# Nanobody swaps against a gamma-glutamylcyclotransferase family protein

The target was a gamma-glutamylcyclotransferase family protein from Spirosomataceae.

Target sequence: MEKLYNLFTYGTLMQGFDNPYARKLRLSANYIGKGYFNGKLFRVEWYPGALYEPDAPTRVHGEIYQLNSLEILNELDEYEDVLEDEAASLYVRKVVPVRCSQELVRDSQEVIIPCWAYLYNQPVTDLPLIENGYFKTTP

Starting nanobody, numbered sequentially: EVQLVESGGGLVQPGGSLRLSCAASGGDSSLNYNGWFRQAPGKEREFVAAIQAGVDYAAYADSVKGRFTISADNSKNTAYLQMNSLKPEDTAVYYCAKLYGPRRYDWGQGTLVTVSS

A model of the two together, with the target as the first chain:
């Protein structure tokens, strides 16, 4: 079985957030660079939620980490309220194709990196869309 | 186990101001990452504001943006919600929360705010 060590974050686990889970991620992984996937980003509360939609005209921007081990995913699943009952889960962890934004990416080729991502799993009907796809801290 | 105690609620006229406080004690009583929620009669609890002290992060529900200000003083394990330009629609029980993650909260017991002439 091929194991996937890449994680894409687009919310409160990114650099610039200082909660215990974001700190543990940074201690347990190597930051690879910035990237995006096609989809929609919503403002939920103090945290965002993203849908993966390959045909969407919008993008979800974030950070790519290479995990030192997969064990941290159990802790991140807990942070993101991933439950055994998928329908009740706040987020679900899925593999998405992330397009890399690294400075050294080859000029004529887009690098696509499969990554774990926490996708929002509750209704979005009344949630504000973040049209530019960047979750930002507000001073 | 942390305990959160809200205070500062009461009756205020429309257009008035109140400052809510949330004191943390016991367990890990830091409020580095905290928020305020409210529940009006017959409605579900809704998000009001959240702050991560030390990293210029504050988030507000659209209905309170520009009127409410969240803050924290970690030297006193206390969080605050300054509420200005209050409206009757702000009437609710306000709850302080310590935030561990989405849907991972420790809750206070709440303090009632009534906005009425």
């Amino acid at each position: 079985m091929e194991k996937l060590y890449n994680l894409f974050t687009y919310g409160t686990l990114m650099q610039g957030f200082d909660n215990p889970y974001a700190r543990k991620l940074r201690l347990s992984a190597n930051y690879i660079g910035k990237g995006y996937f096609n989809g929609k980003l919503f403002r939920v509360e103090w945290y965002p939620g993203a849908l993966y939609e390959p045909d969407a005209p919008t993008r979800v921007h974030g950070e790519i980490y290479q995990l030192n081990s997969l064990e941290i995913l159990n802790e991140l699943d807990e942070y993101e309220d991933v439950l055994e009952d998928e329908a009740a889960s706040l987020y679900v962890r899925k593999v998405v194709p992330v397009r890399c934004s690294q400075e050294l990416v080859r000029d004529s080729q887009e690098v696509i990196i499969p990554c774990w991502a926490y996708l929002y799993n509750q209704p979005v009907t009344d949630l504000p869309l973040i049209e530019n796809g960047y979750f930002k801290t507000t001073p | 186990e942390v305990q959160l105690v809200e205070s500062g609620g009461g009756l205020v006229q429309p257009g008035g101001s109140l400052r809510l406080s949330c004191a943390a004690s016991g367990g890990d009583s830091s409020l580095n990452y905290n928020g305020w929620f409210r529940q009006a009669p017959g409605k579900e609890r809704e998000f009001v504001a959240a702050i991560q002290a030390g990293v210029d992060y504050a988030a507000y529900a659209d209905s309170v943006k520009g009127r409410f200000t969240i803050s924290a003083d970690n030297s006193k394990n206390t969080a605050y919600l300054q509420m200005n330009s209050l409206k009757p629609e702000d009437t609710a029980v306000y709850y302080c929360a310590k935030l561990y993650g989405p849907r991972r909260y420790d809750w206070g017991q709440g303090t009632l705010v009534t906005v009425s002439s």

All structures and outcomes here were predicted by computation, and none was measured by experiment.

## R to Q at position 103

The variant with R to Q at position 103, in CDR3, was predicted to bind the target worse than its parent, the starting nanobody. R103 had formed a salt bridge with target D81, hydrogen-bonded to the backbone of A88 and rested against L90. Glutamine kept only the L90 contact, probably because it lacks the charge and reach of arginine. The parent was retained.

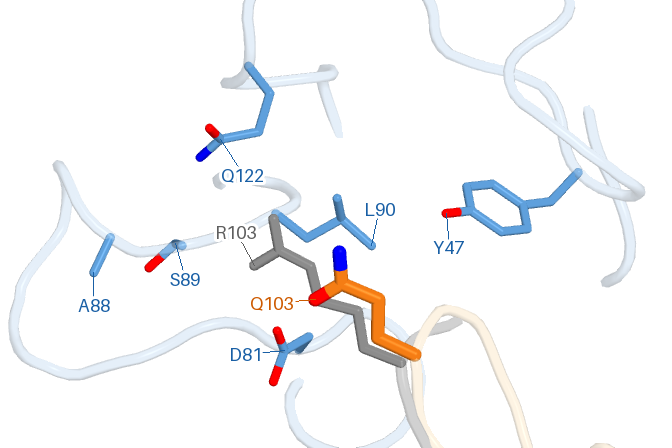
R to Q at position 103 near target D81, A88 and L90, with the old side chain gray, the new one orange and target residues blue. In every panel, a dashed line is a polar contact in that particular model; the description keeps to bonds found in a majority of the models.

## A to L at position 58

Incorporating A to L at position 58, in CDR2, did not appreciably alter predicted affinity. Neither side chain made steady contact with the target, so the added hydrophobic bulk apparently had nothing to engage. The swap was not kept.

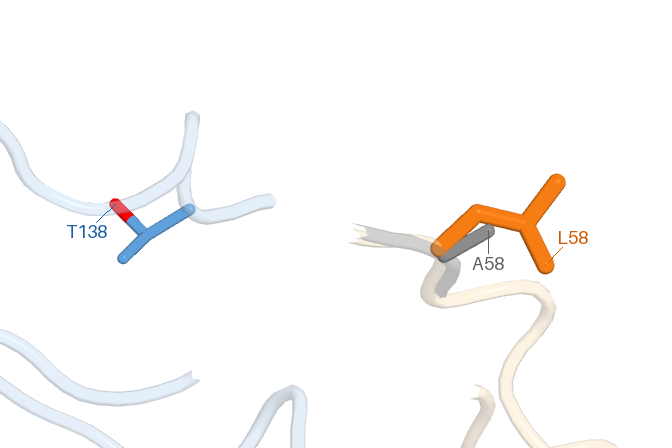
A to L at position 58, with target T138.

## L to R at position 99 and R to Y at position 104

When L to R at position 99 and R to Y at position 104 were applied to CDR3, predicted binding went down sharply. In the parent, L99 lay against target W46 and R104 formed a salt bridge with target E78. The swaps put a charge at a hydrophobic contact and removed one from an ion pair, and either could have been costly. The complex could not be modelled reliably, and both were dropped.

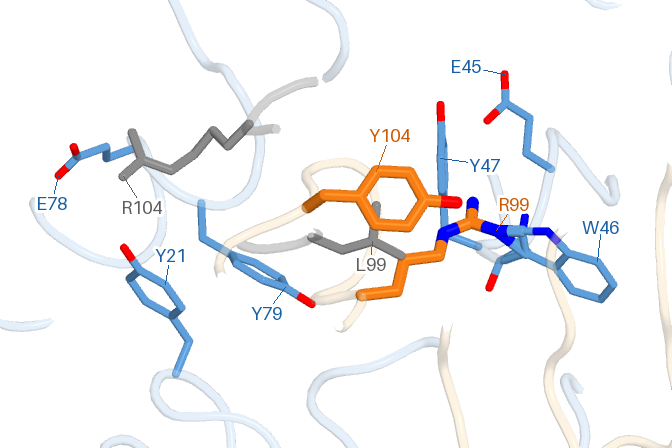
L to R at position 99 and R to Y at position 104, with target residues including W46 and E78.

## R to L at position 103

With R to L introduced at position 103, the computed affinity fell. Like glutamine, leucine touched target L90 but lost the bonds to D81 and A88, and the binder's P102 also lost contact with W46. Polar and hydrophobic replacements had now both fallen short, suggesting that the charged tip of arginine mattered. R103 stayed.

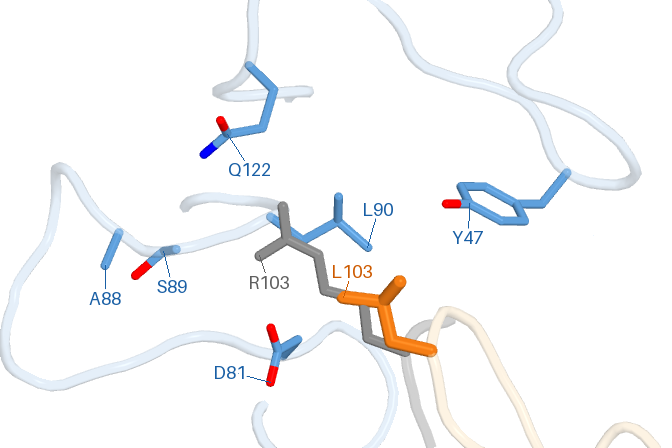
R to L at position 103 beside target D81, A88 and L90.

## Y to K at position 33 and Y to L at position 105

Checked in silico, Y to K at position 33 with Y to L at position 105 looked like a major downgrade. Y33, in CDR1, had lain against target N19 and W46, while Y105, in CDR3, both touched W46 and hydrogen-bonded to it. Stripping these rings from around the tryptophan may have undermined the site, but the modelled complex was too uncertain to show how. Neither swap was kept.

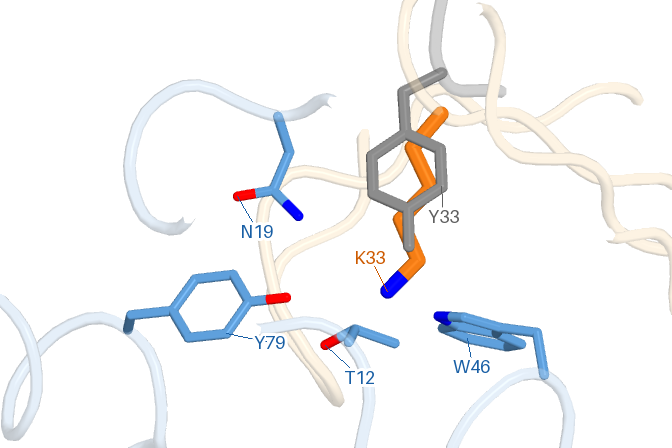
Y to K at position 33, with target T12, N19, W46 and Y79.

## G to Y at position 101

Given G to Y at position 101, the binder was predicted to bind less readily. This CDR3 glycine had only grazed target W46 and Y79. Tyrosine reached Y21 and Y79 and hydrogen-bonded to Y21, and framework F37 picked up target E45. However, the binder's P102, R103 and R104 lost close packing with Y91, D81 and E78, respectively. The ring seemed to gain its contacts at the expense of the rest of the loop, and glycine was retained.

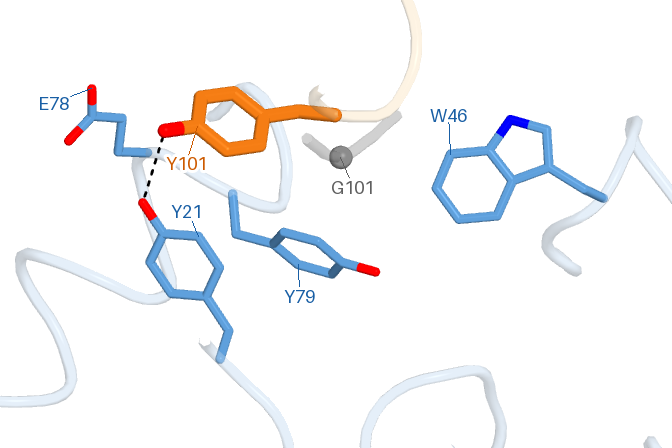
G to Y at position 101 among target Y21, W46, E78 and Y79.

## Y to G at position 57 and L to W at position 99

The variant with Y to G at position 57 and L to W at position 99 was predicted to bind far worse. Y57, in CDR2, had met the rings of target F17 and F135 and hydrogen-bonded to the backbone of W46. Glycine did neither, merely brushing T137 and T138.

W99 still touched target W46, but the pose shifted: the binder's Y33 left W46 for hydrogen bonds to the backbone of D18 and N19, F47 lost W46, and Q52 lost its packing against D18. The missing ring, the added bulk or both may have been responsible. The parent stood.

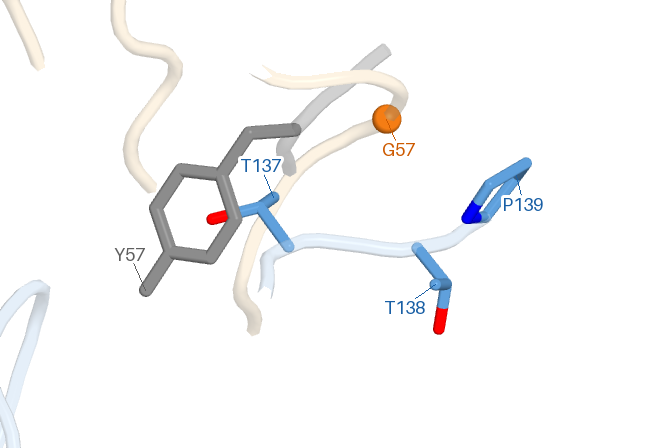
Y to G at position 57 near target T137, T138 and P139, with the old binder laid onto the new pose.

## Y to F at position 33 and P to A at position 102

Incorporating Y to F at position 33 and P to A at position 102 left predicted affinity about the same. F33 touched target N19 and W46 as tyrosine had. In CDR3, proline had nestled among target W46, Y47, Y79, L90 and Y91. Alanine kept Y47, reached E80 and formed a main-chain hydrogen bond with Y79. Unlike proline, it has a backbone NH to donate, which may have offset the lost packing. The pair was not adopted.

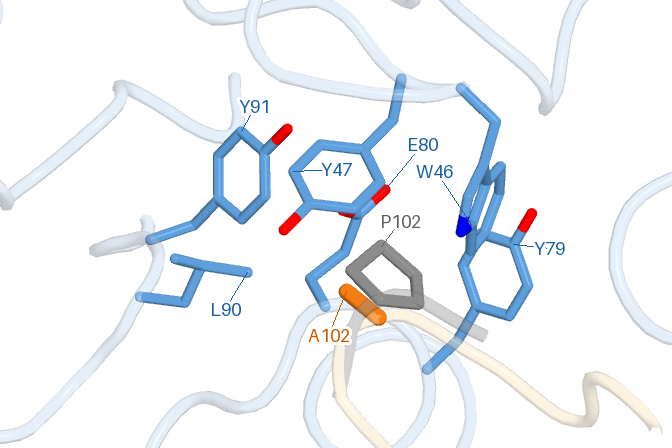
P to A at position 102 among target W46, Y47, Y79, E80, L90 and Y91.

## P to K at position 102

When P to K at position 102 was applied alone, predicted binding went up. Lysine preserved proline's contacts with target W46, Y47, Y79, L90 and Y91, and made the main-chain hydrogen bond with Y79 seen for alanine. It also added a salt bridge with E80 and a hydrogen bond to Y91.

Lysine probably suited this pocket because its hydrocarbon stem could lie along the aromatic walls while its amine reached polar partners. Elsewhere, the binder's V55 met target D18, and Y105 lost its packing against W46. This design became the parent.

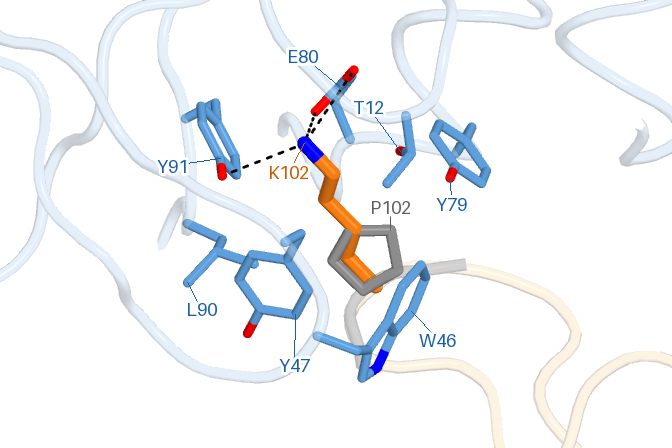
P to K at position 102, with target residues including W46, Y79, E80 and Y91.

## Y to F at position 33

With Y to F introduced at position 33, the computed affinity held steady. In the new parent, Y33 lay against target D18, N19 and P20 and hydrogen-bonded to the backbone of D18 and N19. Phenylalanine, lacking the hydroxyl, settled against N19 and W46, while the binder's Q52 gained target F17. Packing apparently made up for the hydrogen bonds. The parent kept Y33.

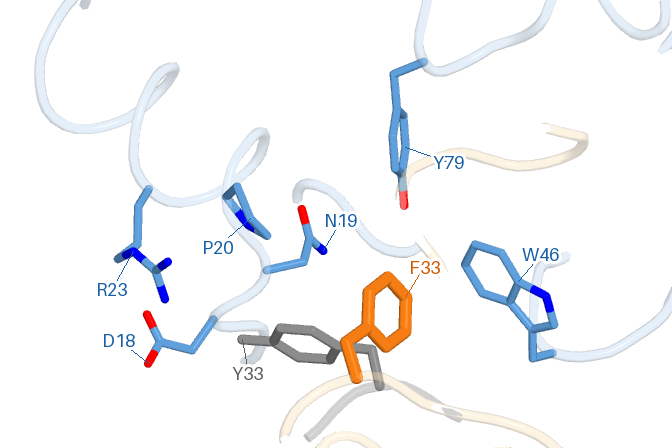
Y to F at position 33, with target residues including D18, N19, P20 and W46.

## N to Y at position 32

Checked in silico, N to Y at position 32 looked like a wash. This CDR1 position had no lasting contact with the target before or after, which likely explained its indifference to a large ring. The swap was set aside.

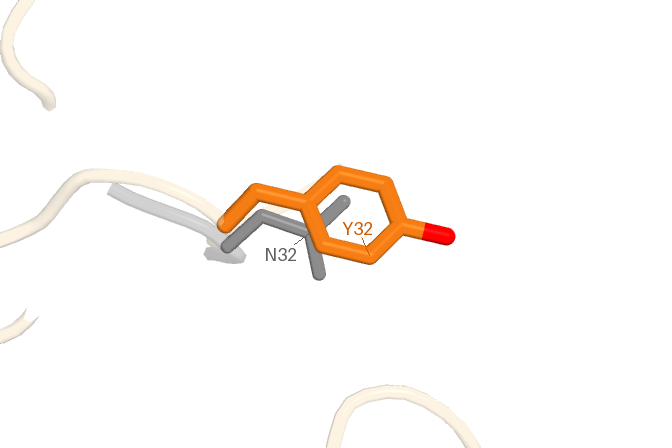
N to Y at position 32, with no target residue close enough to be drawn.

## Y to F at position 33 and K to P at position 102

Given Y to F at position 33 and K to P at position 102, the binder was expected to bind less readily. F33 again lay against target N19 and W46. Proline still filled the aromatic pocket but gave up the salt bridge with E80 and the hydrogen bonds to Y79 and Y91. Because F33 alone had been neutral, the decline pointed to the loss of lysine. The parent was unchanged.

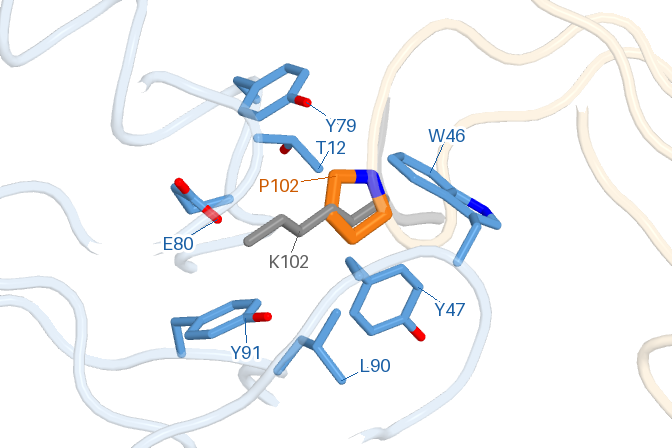
K to P at position 102, with target residues including Y79, E80 and Y91.

## A to T at position 50

The variant with A to T at position 50, in CDR2, was predicted to bind worse. Both residues touched target W46, and the binder's Q52 even gained F17, so the contacts did not explain the result. A branched, polar side chain may have fitted less comfortably against the indole ring. Alanine stayed.

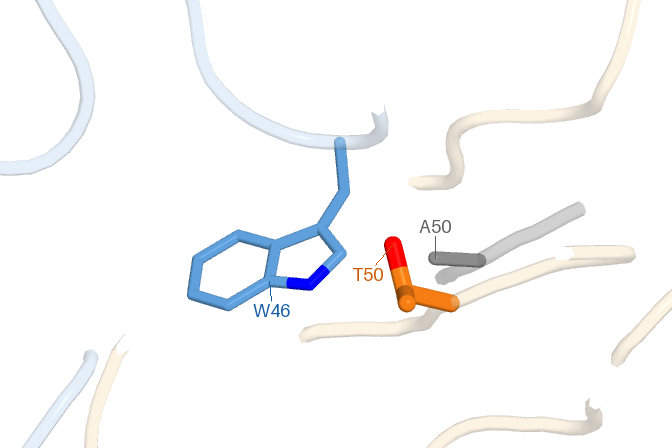
A to T at position 50 beside target W46.

## Y to F at position 33 and Q to L at position 52

Incorporating Y to F at position 33 and Q to L at position 52 had little effect on predicted affinity. F33 took its usual place by target N19 and W46. In CDR2, Q52 had only skimmed the target, whereas leucine rested against F17 and W46. That gain was perhaps cancelled elsewhere, as the binder's V55 lost D18, K102 lost L90, and Y57 lost its hydrogen bond to the W46 backbone. Neither swap was carried forward.

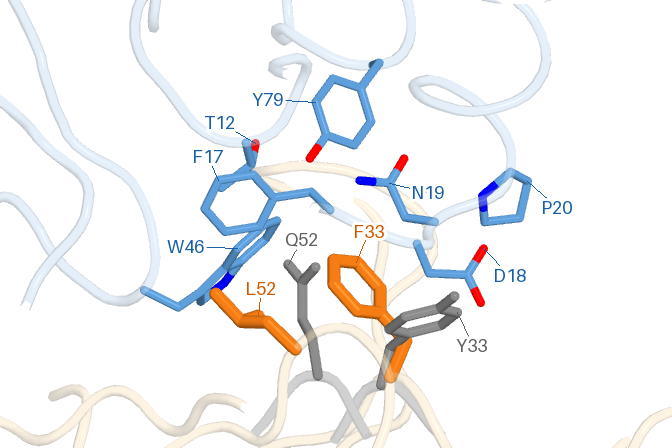
Y to F at position 33 and Q to L at position 52, with target residues including F17, N19 and W46.

## Y to H at position 33 and Y to L at position 100

When Y to H at position 33 and Y to L at position 100 were applied, predicted binding went up. H33 exchanged tyrosine's contacts with target D18, N19 and P20 for one with W46, and the binder's Q52 gained F17. Position 100, in CDR3, only grazed target Y21 and Y79 with either side chain. The compact imidazole may have suited W46, but F33 had made a similar move without benefit, so the contacts left the gain largely unexplained. Both swaps entered the new parent.

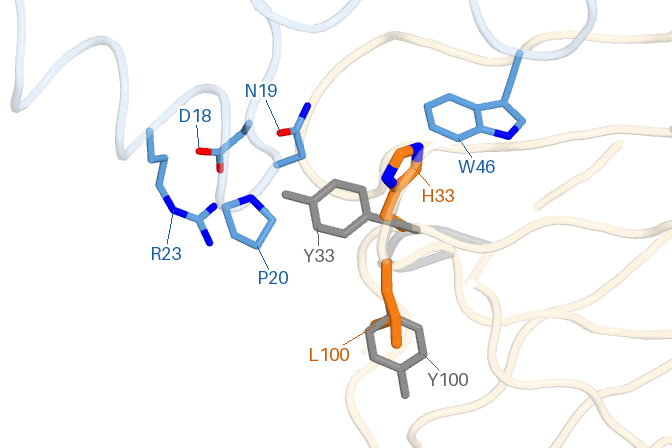
Y to H at position 33 and Y to L at position 100, with target residues including D18, N19 and W46.

## L to I at position 99 and L to Y at position 100

With L to I at position 99 and L to Y at position 100 introduced, the computed affinity held steady. Isoleucine kept the contact with target W46, and Y100 remained at the fringe of Y21 and Y79. The binder's Q52 lost a hydrogen bond to the backbone of target N19. Restoring Y100 at no evident cost hinted that H33 had driven the previous gain, although the accompanying swap prevented a clean test. The parent was retained.

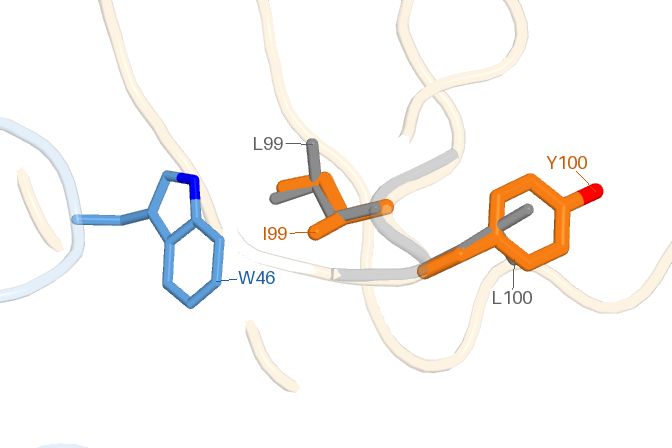
L to I at position 99 and L to Y at position 100, with target W46.

## V to R at position 55 and R to Y at position 103

Checked in silico, V to R at position 55 with R to Y at position 103 looked like a severe downgrade. V55, in CDR2, had lightly touched target G16 and D18, and arginine lay against F17 and D18 without forming a salt bridge. Y103 contacted target D81 and L90 but lost the ion pair and the hydrogen bond to A88. That loss echoed the earlier swaps at 103, though R55 may also have contributed. Both were dropped.

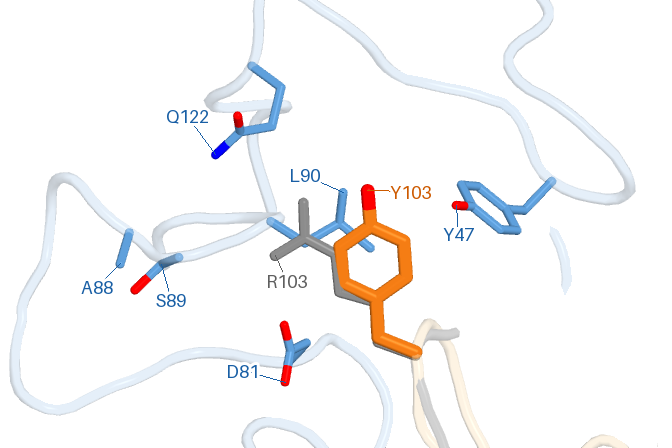
R to Y at position 103 beside target D81, A88 and L90.

## The final design

The best design carried Y to H at position 33, Y to L at position 100 and P to K at position 102. It was predicted to bind better than the starting nanobody, with a confidently modelled interface.

Final sequence: EVQLVESGGGLVQPGGSLRLSCAASGGDSSLNHNGWFRQAPGKEREFVAAIQAGVDYAAYADSVKGRFTISADNSKNTAYLQMNSLKPEDTAVYYCAKLLGKRRYDWGQGTLVTVSS

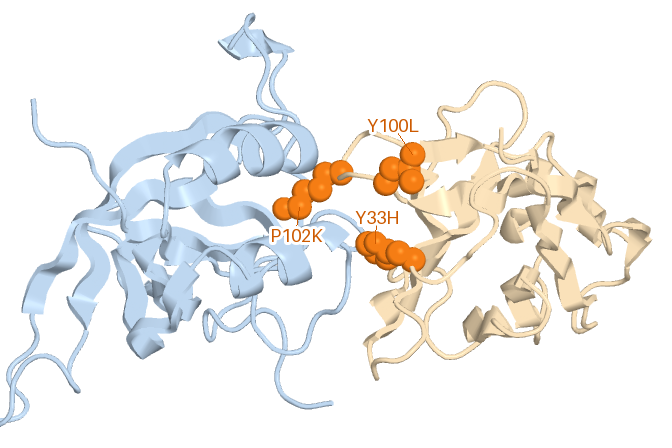
The final complex, with the target pale blue, the binder pale orange and side chains that differ from the start as orange spheres.

## What the target wants from a binder

The predictions favored a close, largely nonpolar fit around target W46, supplied by the binder's H33, F47, A50, A59 and L99, with a hydrogen bond from Y105. Position 33 accepted tyrosine, phenylalanine or histidine, with histidine in the best design. Position 50 preferred alanine to threonine, and 99 appeared to accept leucine or isoleucine. Alongside, Y57 supplied a ring for target F17 and F135, and Q52 hydrogen-bonded to the backbone of D18 and N19, though leucine was tolerated there.

They also favored long, positive side chains in CDR3 facing the target's acidic stretch: K102 for E80 and its aromatic pocket, R103 for D81, and R104 for E78. The evidence was firmest at 102 and 103, since 104 was never changed alone.

The changes to avoid, by these predictions, were loss of the charge at 102 or 103, a large ring at 101, and paired swaps that removed Y57, R104 or Y105 while putting charge or bulk beside target W46. Larger side chains at 32 and 58, which made no steady contact with the target, brought no predicted benefit.